Designing a minibinder against a bacterial DUF5615 family PIN-like protein

The binder covers a surface of this DUF5615 family PIN-like protein made up mainly of a helix, a strand and the adjoining loops near the C-terminus, where hydrophobic side chains lie among charged ones.

Target sequence: MVRLLTDEHIPPGLNQGIVARLPGLDIIRVHDVGLRTADDETILEWAGANGYVVVTYDRNTFPGFAYTRMAAGQAMPGLLVVDDHLPLGQAIDELAIVAYCTDEGELENRVVFLPLRPSG

Starting binder, 86 residues: MSEAEESEEEREERNQLVIFAIIYAKIKKFLKRVRKEKEDGDEEDEEDNELLREFERFFRILKKYMDKYSGDPEFRKEIEEEEKEA

The binder's first helix runs from target Y67 across F113 and R110 to C101, while its second lies along target D93, I97 and Y100 and reaches the tail at L116 to P118. All structures and changes in binding described here are computed, not measured. Each candidate carries one or two swaps and is compared with its parent, the best design so far.

The first candidate, F30W, enlarges a first-helix ring that only grazes target Y100. Predicted binding is about the same, and the swap is not kept. W30 rests against Y100 and hydrogen-bonds to it, but these contacts bring no evident benefit.

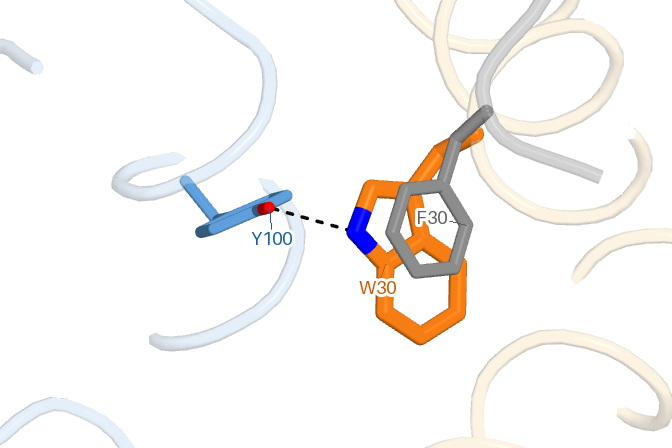
F30W beside target Y100, with the old side chain gray, the new one orange and the target blue. These views use one predicted model apiece and draw its polar contacts as dashes; only those that persist from model to model count as bonds in the text.

E12L removes a first-helix glutamate that hydrogen-bonds to target Y67 and touches F113, while I61S changes a second-helix residue with no steady contact. The pair is predicted to be tolerated, without gain, so the parent stays. L12 keeps only target F113 and S61 meets R117, suggesting that the bond to Y67 is dispensable.

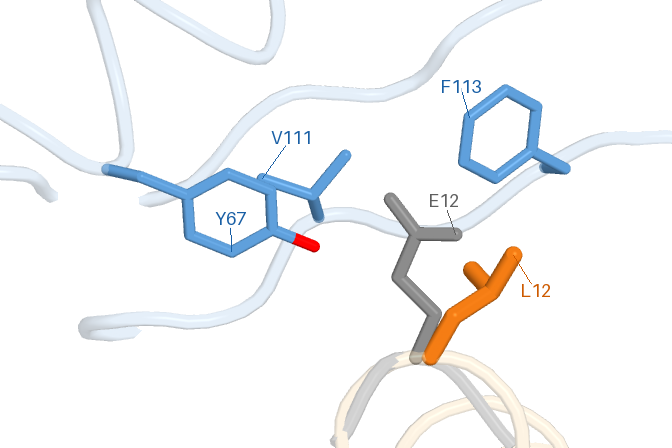
E12L with target Y67, V111 and F113.

F58L shrinks a second-helix ring lying on target D93 and I97, and E82F removes a third-helix charge near target E106. Predicted affinity is essentially unchanged, and neither is kept. L58 still reaches target I97, which may suffice, and F82 finds no steady partner.

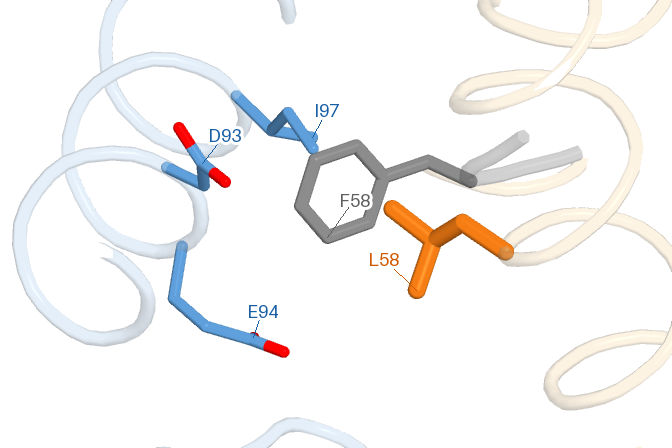
F58L with target D93, E94 and I97.

E12L returns, again facing target Y67 and F113, this time with V18Y at a first-helix valine touching target R110. The candidate comes out level in the prediction and is set aside. L12 holds target F113 while Y18 loses R110, so the valine's contact also seems expendable.

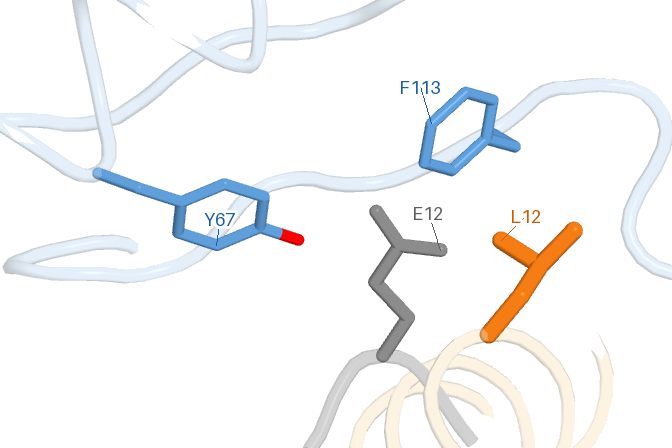
E12L with target Y67 and F113.

K26R changes a first-helix lysine that touches target C101 and forms salt bridges with D103 and E106. With it, F30Y adds a hydroxyl to the ring near target Y100. Predicted binding is stronger, and both swaps enter the parent. R26 keeps the bridge to target E106 and hydrogen-bonds to the C101 backbone, while Y30 still only brushes Y100. Arginine's broad charged group may serve both partners at once, though neither swap is tested alone.

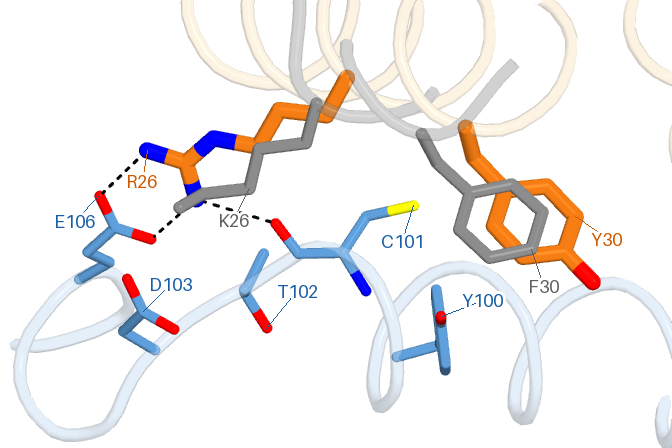
K26R and F30Y with target Y100, C101, D103 and E106.

Early in the first helix, E8Y replaces a glutamate resting on target Y67, and N15Q lengthens an amide that hydrogen-bonds to target R110 and the V111 backbone. Predicted affinity holds steady, and the parent is retained. Y8 stays on target Y67 and Q15 bonds to the N109 and V111 backbones, apparently an even exchange.

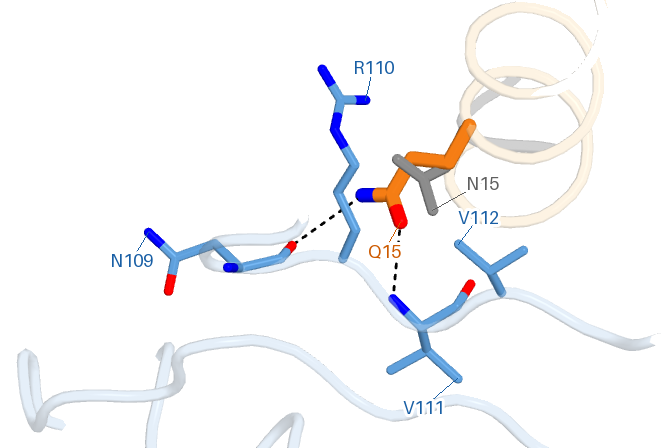
N15Q with target N109, R110 and V111.

I23V trims a first-helix side chain nestled among target V98, C101, T102 and L116. The swap is predicted to be tolerated but is not adopted. V23 retains target C101 and L116, so a smaller branched hydrophobic residue appears adequate.

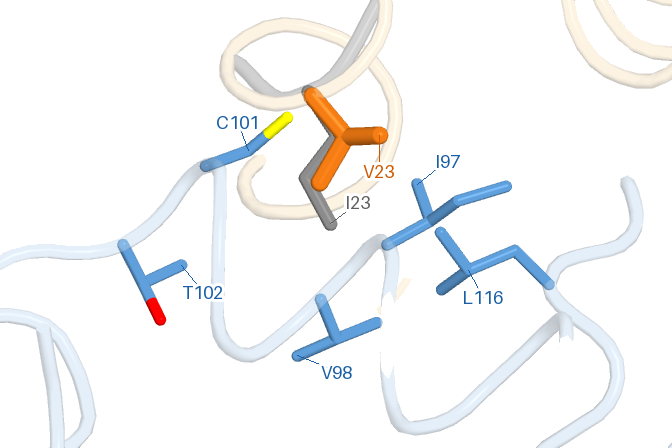
I23V with target V98, C101, T102 and L116.

R26Y puts an aromatic ring in place of the arginine bonded to target E106 and the C101 backbone. Predicted binding is far weaker, and the swap is dropped. The binder can no longer be placed reliably, plausibly because tyrosine offers this acidic loop no positive charge.

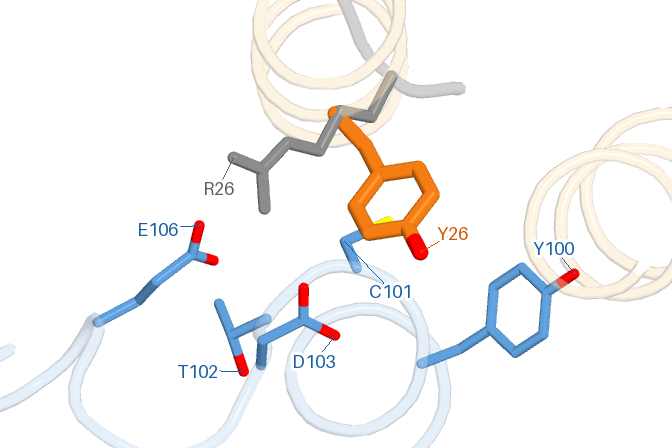
R26Y with target C101, D103 and E106.

R26I replaces the same arginine, while E54A removes a second-helix glutamate that pairs with target R21 and sits near D93. This candidate comes out far behind in the prediction and is discarded. Its position on the target is uncertain, and losing either salt bridge could contribute.

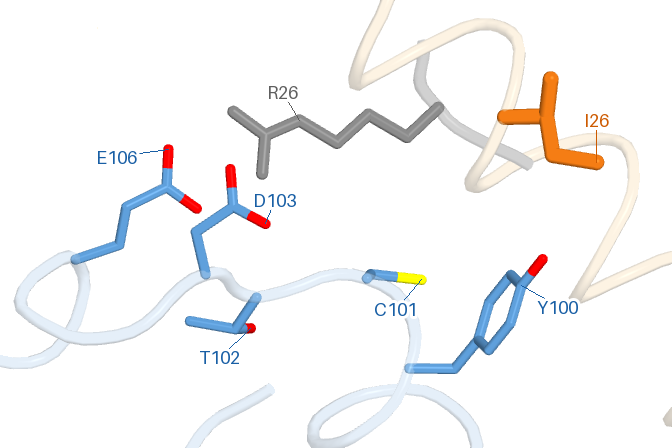
R26I with target C101, D103 and E106.

N15V removes the amide bonded to target R110 and V111, and I23E introduces a charge where isoleucine meets target V98, C101 and L116. Predicted affinity is much lower, so the parent stands. No dependable binding arrangement emerges. Burying a carboxylate is probably costly, as may be losing the amide's hydrogen bonds.

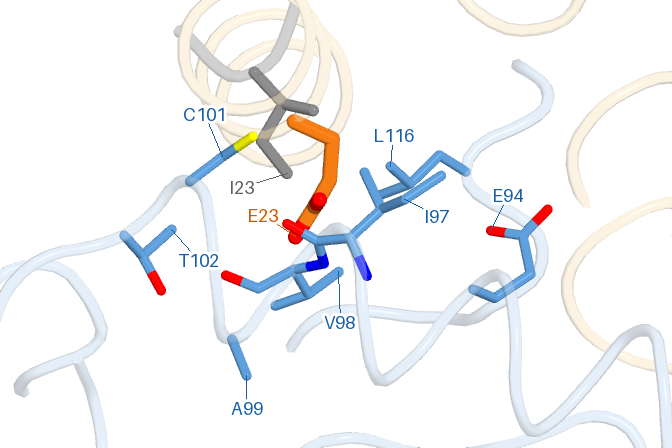
I23E, laid onto the parent's pose, with target V98, C101, T102 and L116.

Next N15V is paired with R26L, putting hydrophobic residues at the polar contacts to target R110 and E106. The pair is predicted to be severely damaging and is not kept. The modelled complex is too uncertain to read, but the result fits a need for positive charge at binder position 26.

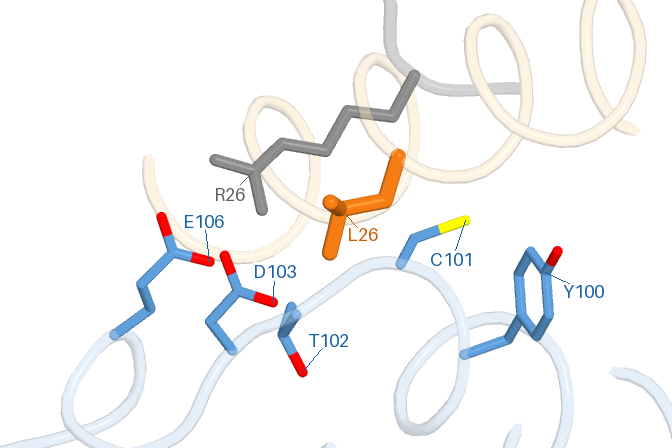
R26L, laid onto the parent's pose, with target C101, D103 and E106.

E12Y and N15Y place tyrosines on neighboring turns, where the parent contacts target Y67, F113, R110 and V111. Binding is predicted to be far weaker, and both are dropped. With no trustworthy placement to inspect, crowding against the target strand is only a possible explanation.

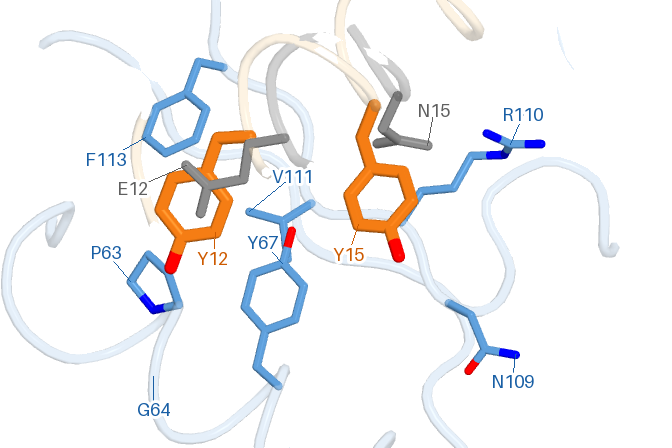
E12Y and N15Y with target Y67, R110, V111 and F113.

I27M exchanges a branched first-helix residue on target I97 and C101 for a longer, more flexible one. Predicted affinity is much higher, and this becomes the parent. M27 itself touches only target C101, but binder Y30 now also reaches C101, and binder I61 meets target I97. Methionine may let both helices settle more snugly against the target.

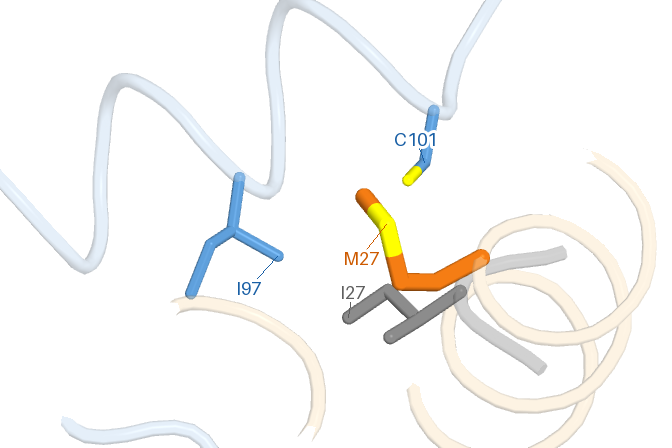
I27M with target I97 and C101.

N15L replaces the amide bonded to target R110 and V111, while R57E reverses a second-helix charge that pairs with target D93 near R21. The prediction puts this candidate far behind, leaving the parent in place. L15 hardly reaches target R110 and E57 has no steady contact, so either lost polar interaction could be responsible.

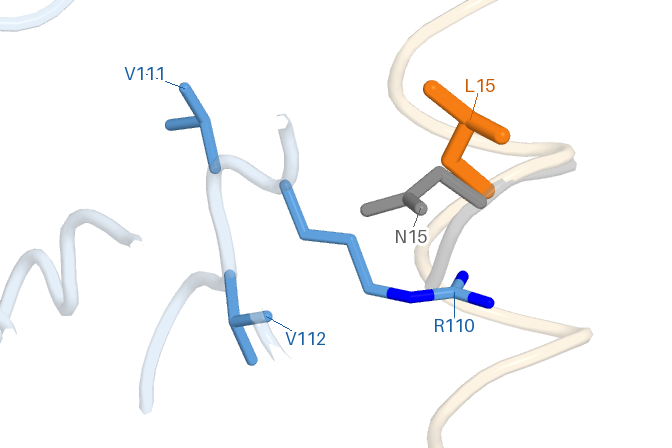
N15L with target R110, V111 and V112.

Y65E replaces a second-helix tyrosine that hydrogen-bonds to target E94 and lies against L116 and R117. Predicted binding is much weaker, and the tyrosine stays. E65 touches target R117 and P118 but loses E94 and L116. Glutamate probably suits neither that acidic neighbor nor the hydrophobic one.

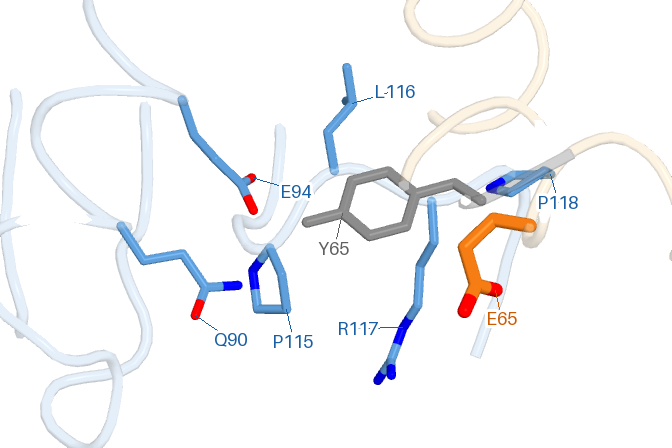
Y65E with target E94, L116, R117 and P118.

Y65A strips away the same ring, and L51V shortens a second-helix residue that skims target Y100. Together they are predicted to be highly damaging, and neither is retained. V51 has no steady contact and A65 keeps only target R117. Since no charge is introduced, the missing tyrosine is the likelier common cause of this result and the previous one.

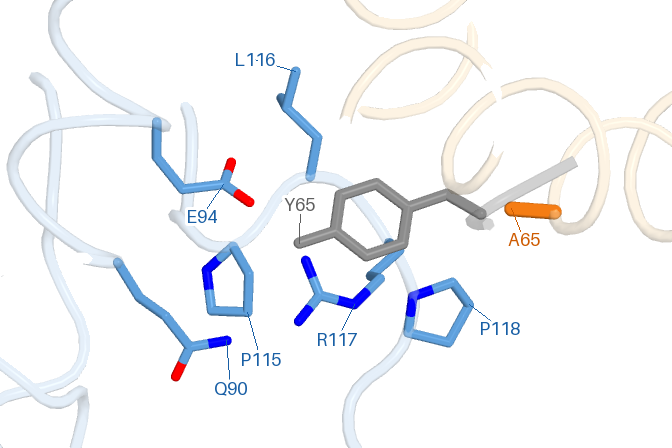
Y65A with target E94, L116 and R117.

N15S shortens the residue bonded to target R110 and V111, and F58W enlarges the ring now on target A96 and I97. The pair is predicted to be advantageous, and both join the parent. S15 keeps a hydrogen bond to target R110, W58 extends to Y100, and binder V18 regains target R110. The broader ring plausibly covers more of the target helix, but the two effects cannot be separated.

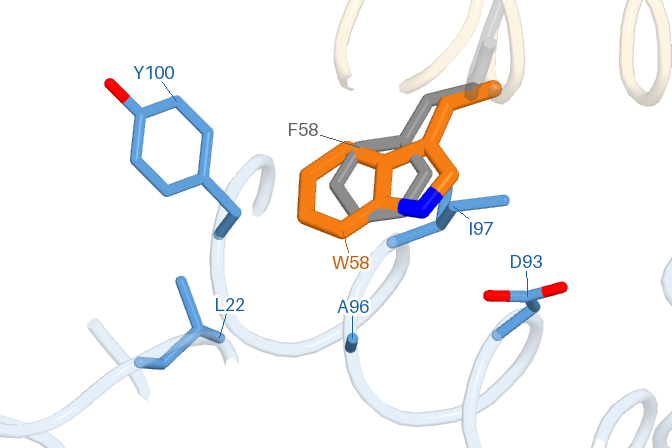
F58W with target A96, I97 and Y100.

E12R reverses the charge beside target Y67 and F113, and Y65L substitutes leucine for the tyrosine on target E94, L116 and R117. Predicted affinity is far lower, and the pair is rejected. The binder shifts, with R12 close to the positive target R59 and L65 losing target E94 and L116. Repulsion and the absent tyrosine may both matter.

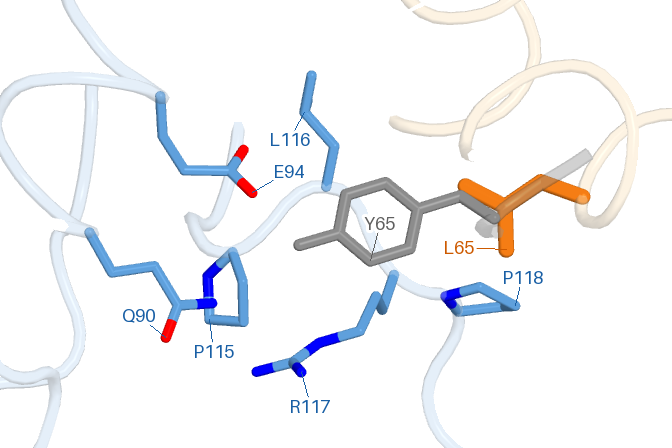
Y65L with target E94, L116, R117 and P118.

I23W adds bulk among target V98, C101, T102 and L116, while Y30L removes the ring on target Y100 and C101. The candidate comes out far behind in the prediction and is not kept. W23 gains target L114 and a hydrogen bond to T102, but L30 loses C101, and binder V18 and Y65 lose packing against target R110 and E94. Tryptophan may wedge the interface apart, though Y30L could also be the cause.

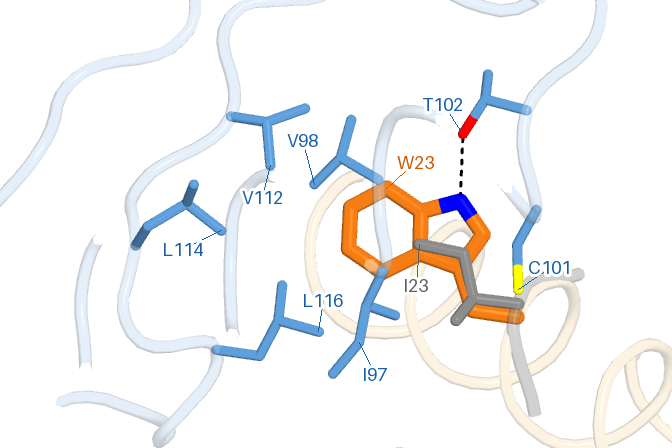
I23W with target V98, C101, T102, L114 and L116.

The best design carries N15S, K26R, I27M, F30Y and F58W. Its predicted binding is far stronger than the starting binder's, and its interface is modelled with confidence.

Final sequence: MSEAEESEEEREERSQLVIFAIIYARMKKYLKRVRKEKEDGDEEDEEDNELLREFERWFRILKKYMDKYSGDPEFRKEIEEEEKEA

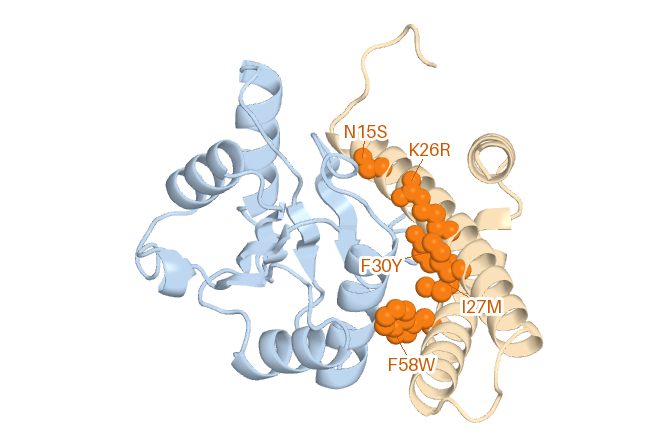
The final complex, with the target pale blue, the binder pale orange and side chains that differ from the start as orange spheres.

On the binder's first helix, the predictions favor a positive residue at 26 facing target D103 and E106, methionine at 27 against target C101, and a modest hydrophobic residue such as isoleucine or valine at 23. On the second, they favor tyrosine at 65, spanning target E94 and L116. Single swaps support these choices. Paired swaps suggest, less firmly, a hydrogen-bonding serine or amide at 15 beside target R110, an aromatic ring at 30, and tryptophan at 58 over target A96, I97 and Y100. Binder positions 8, 18 and 82 appear more forgiving.

The predictions argue most clearly against removing the charge at 26 or the tyrosine at 65. On evidence from pairs alone, they also discourage glutamate or tryptophan at 23, hydrophobic or aromatic residues at 15, arginine or tyrosine at 12, and breaking the salt bridges made by binder E54 and R57.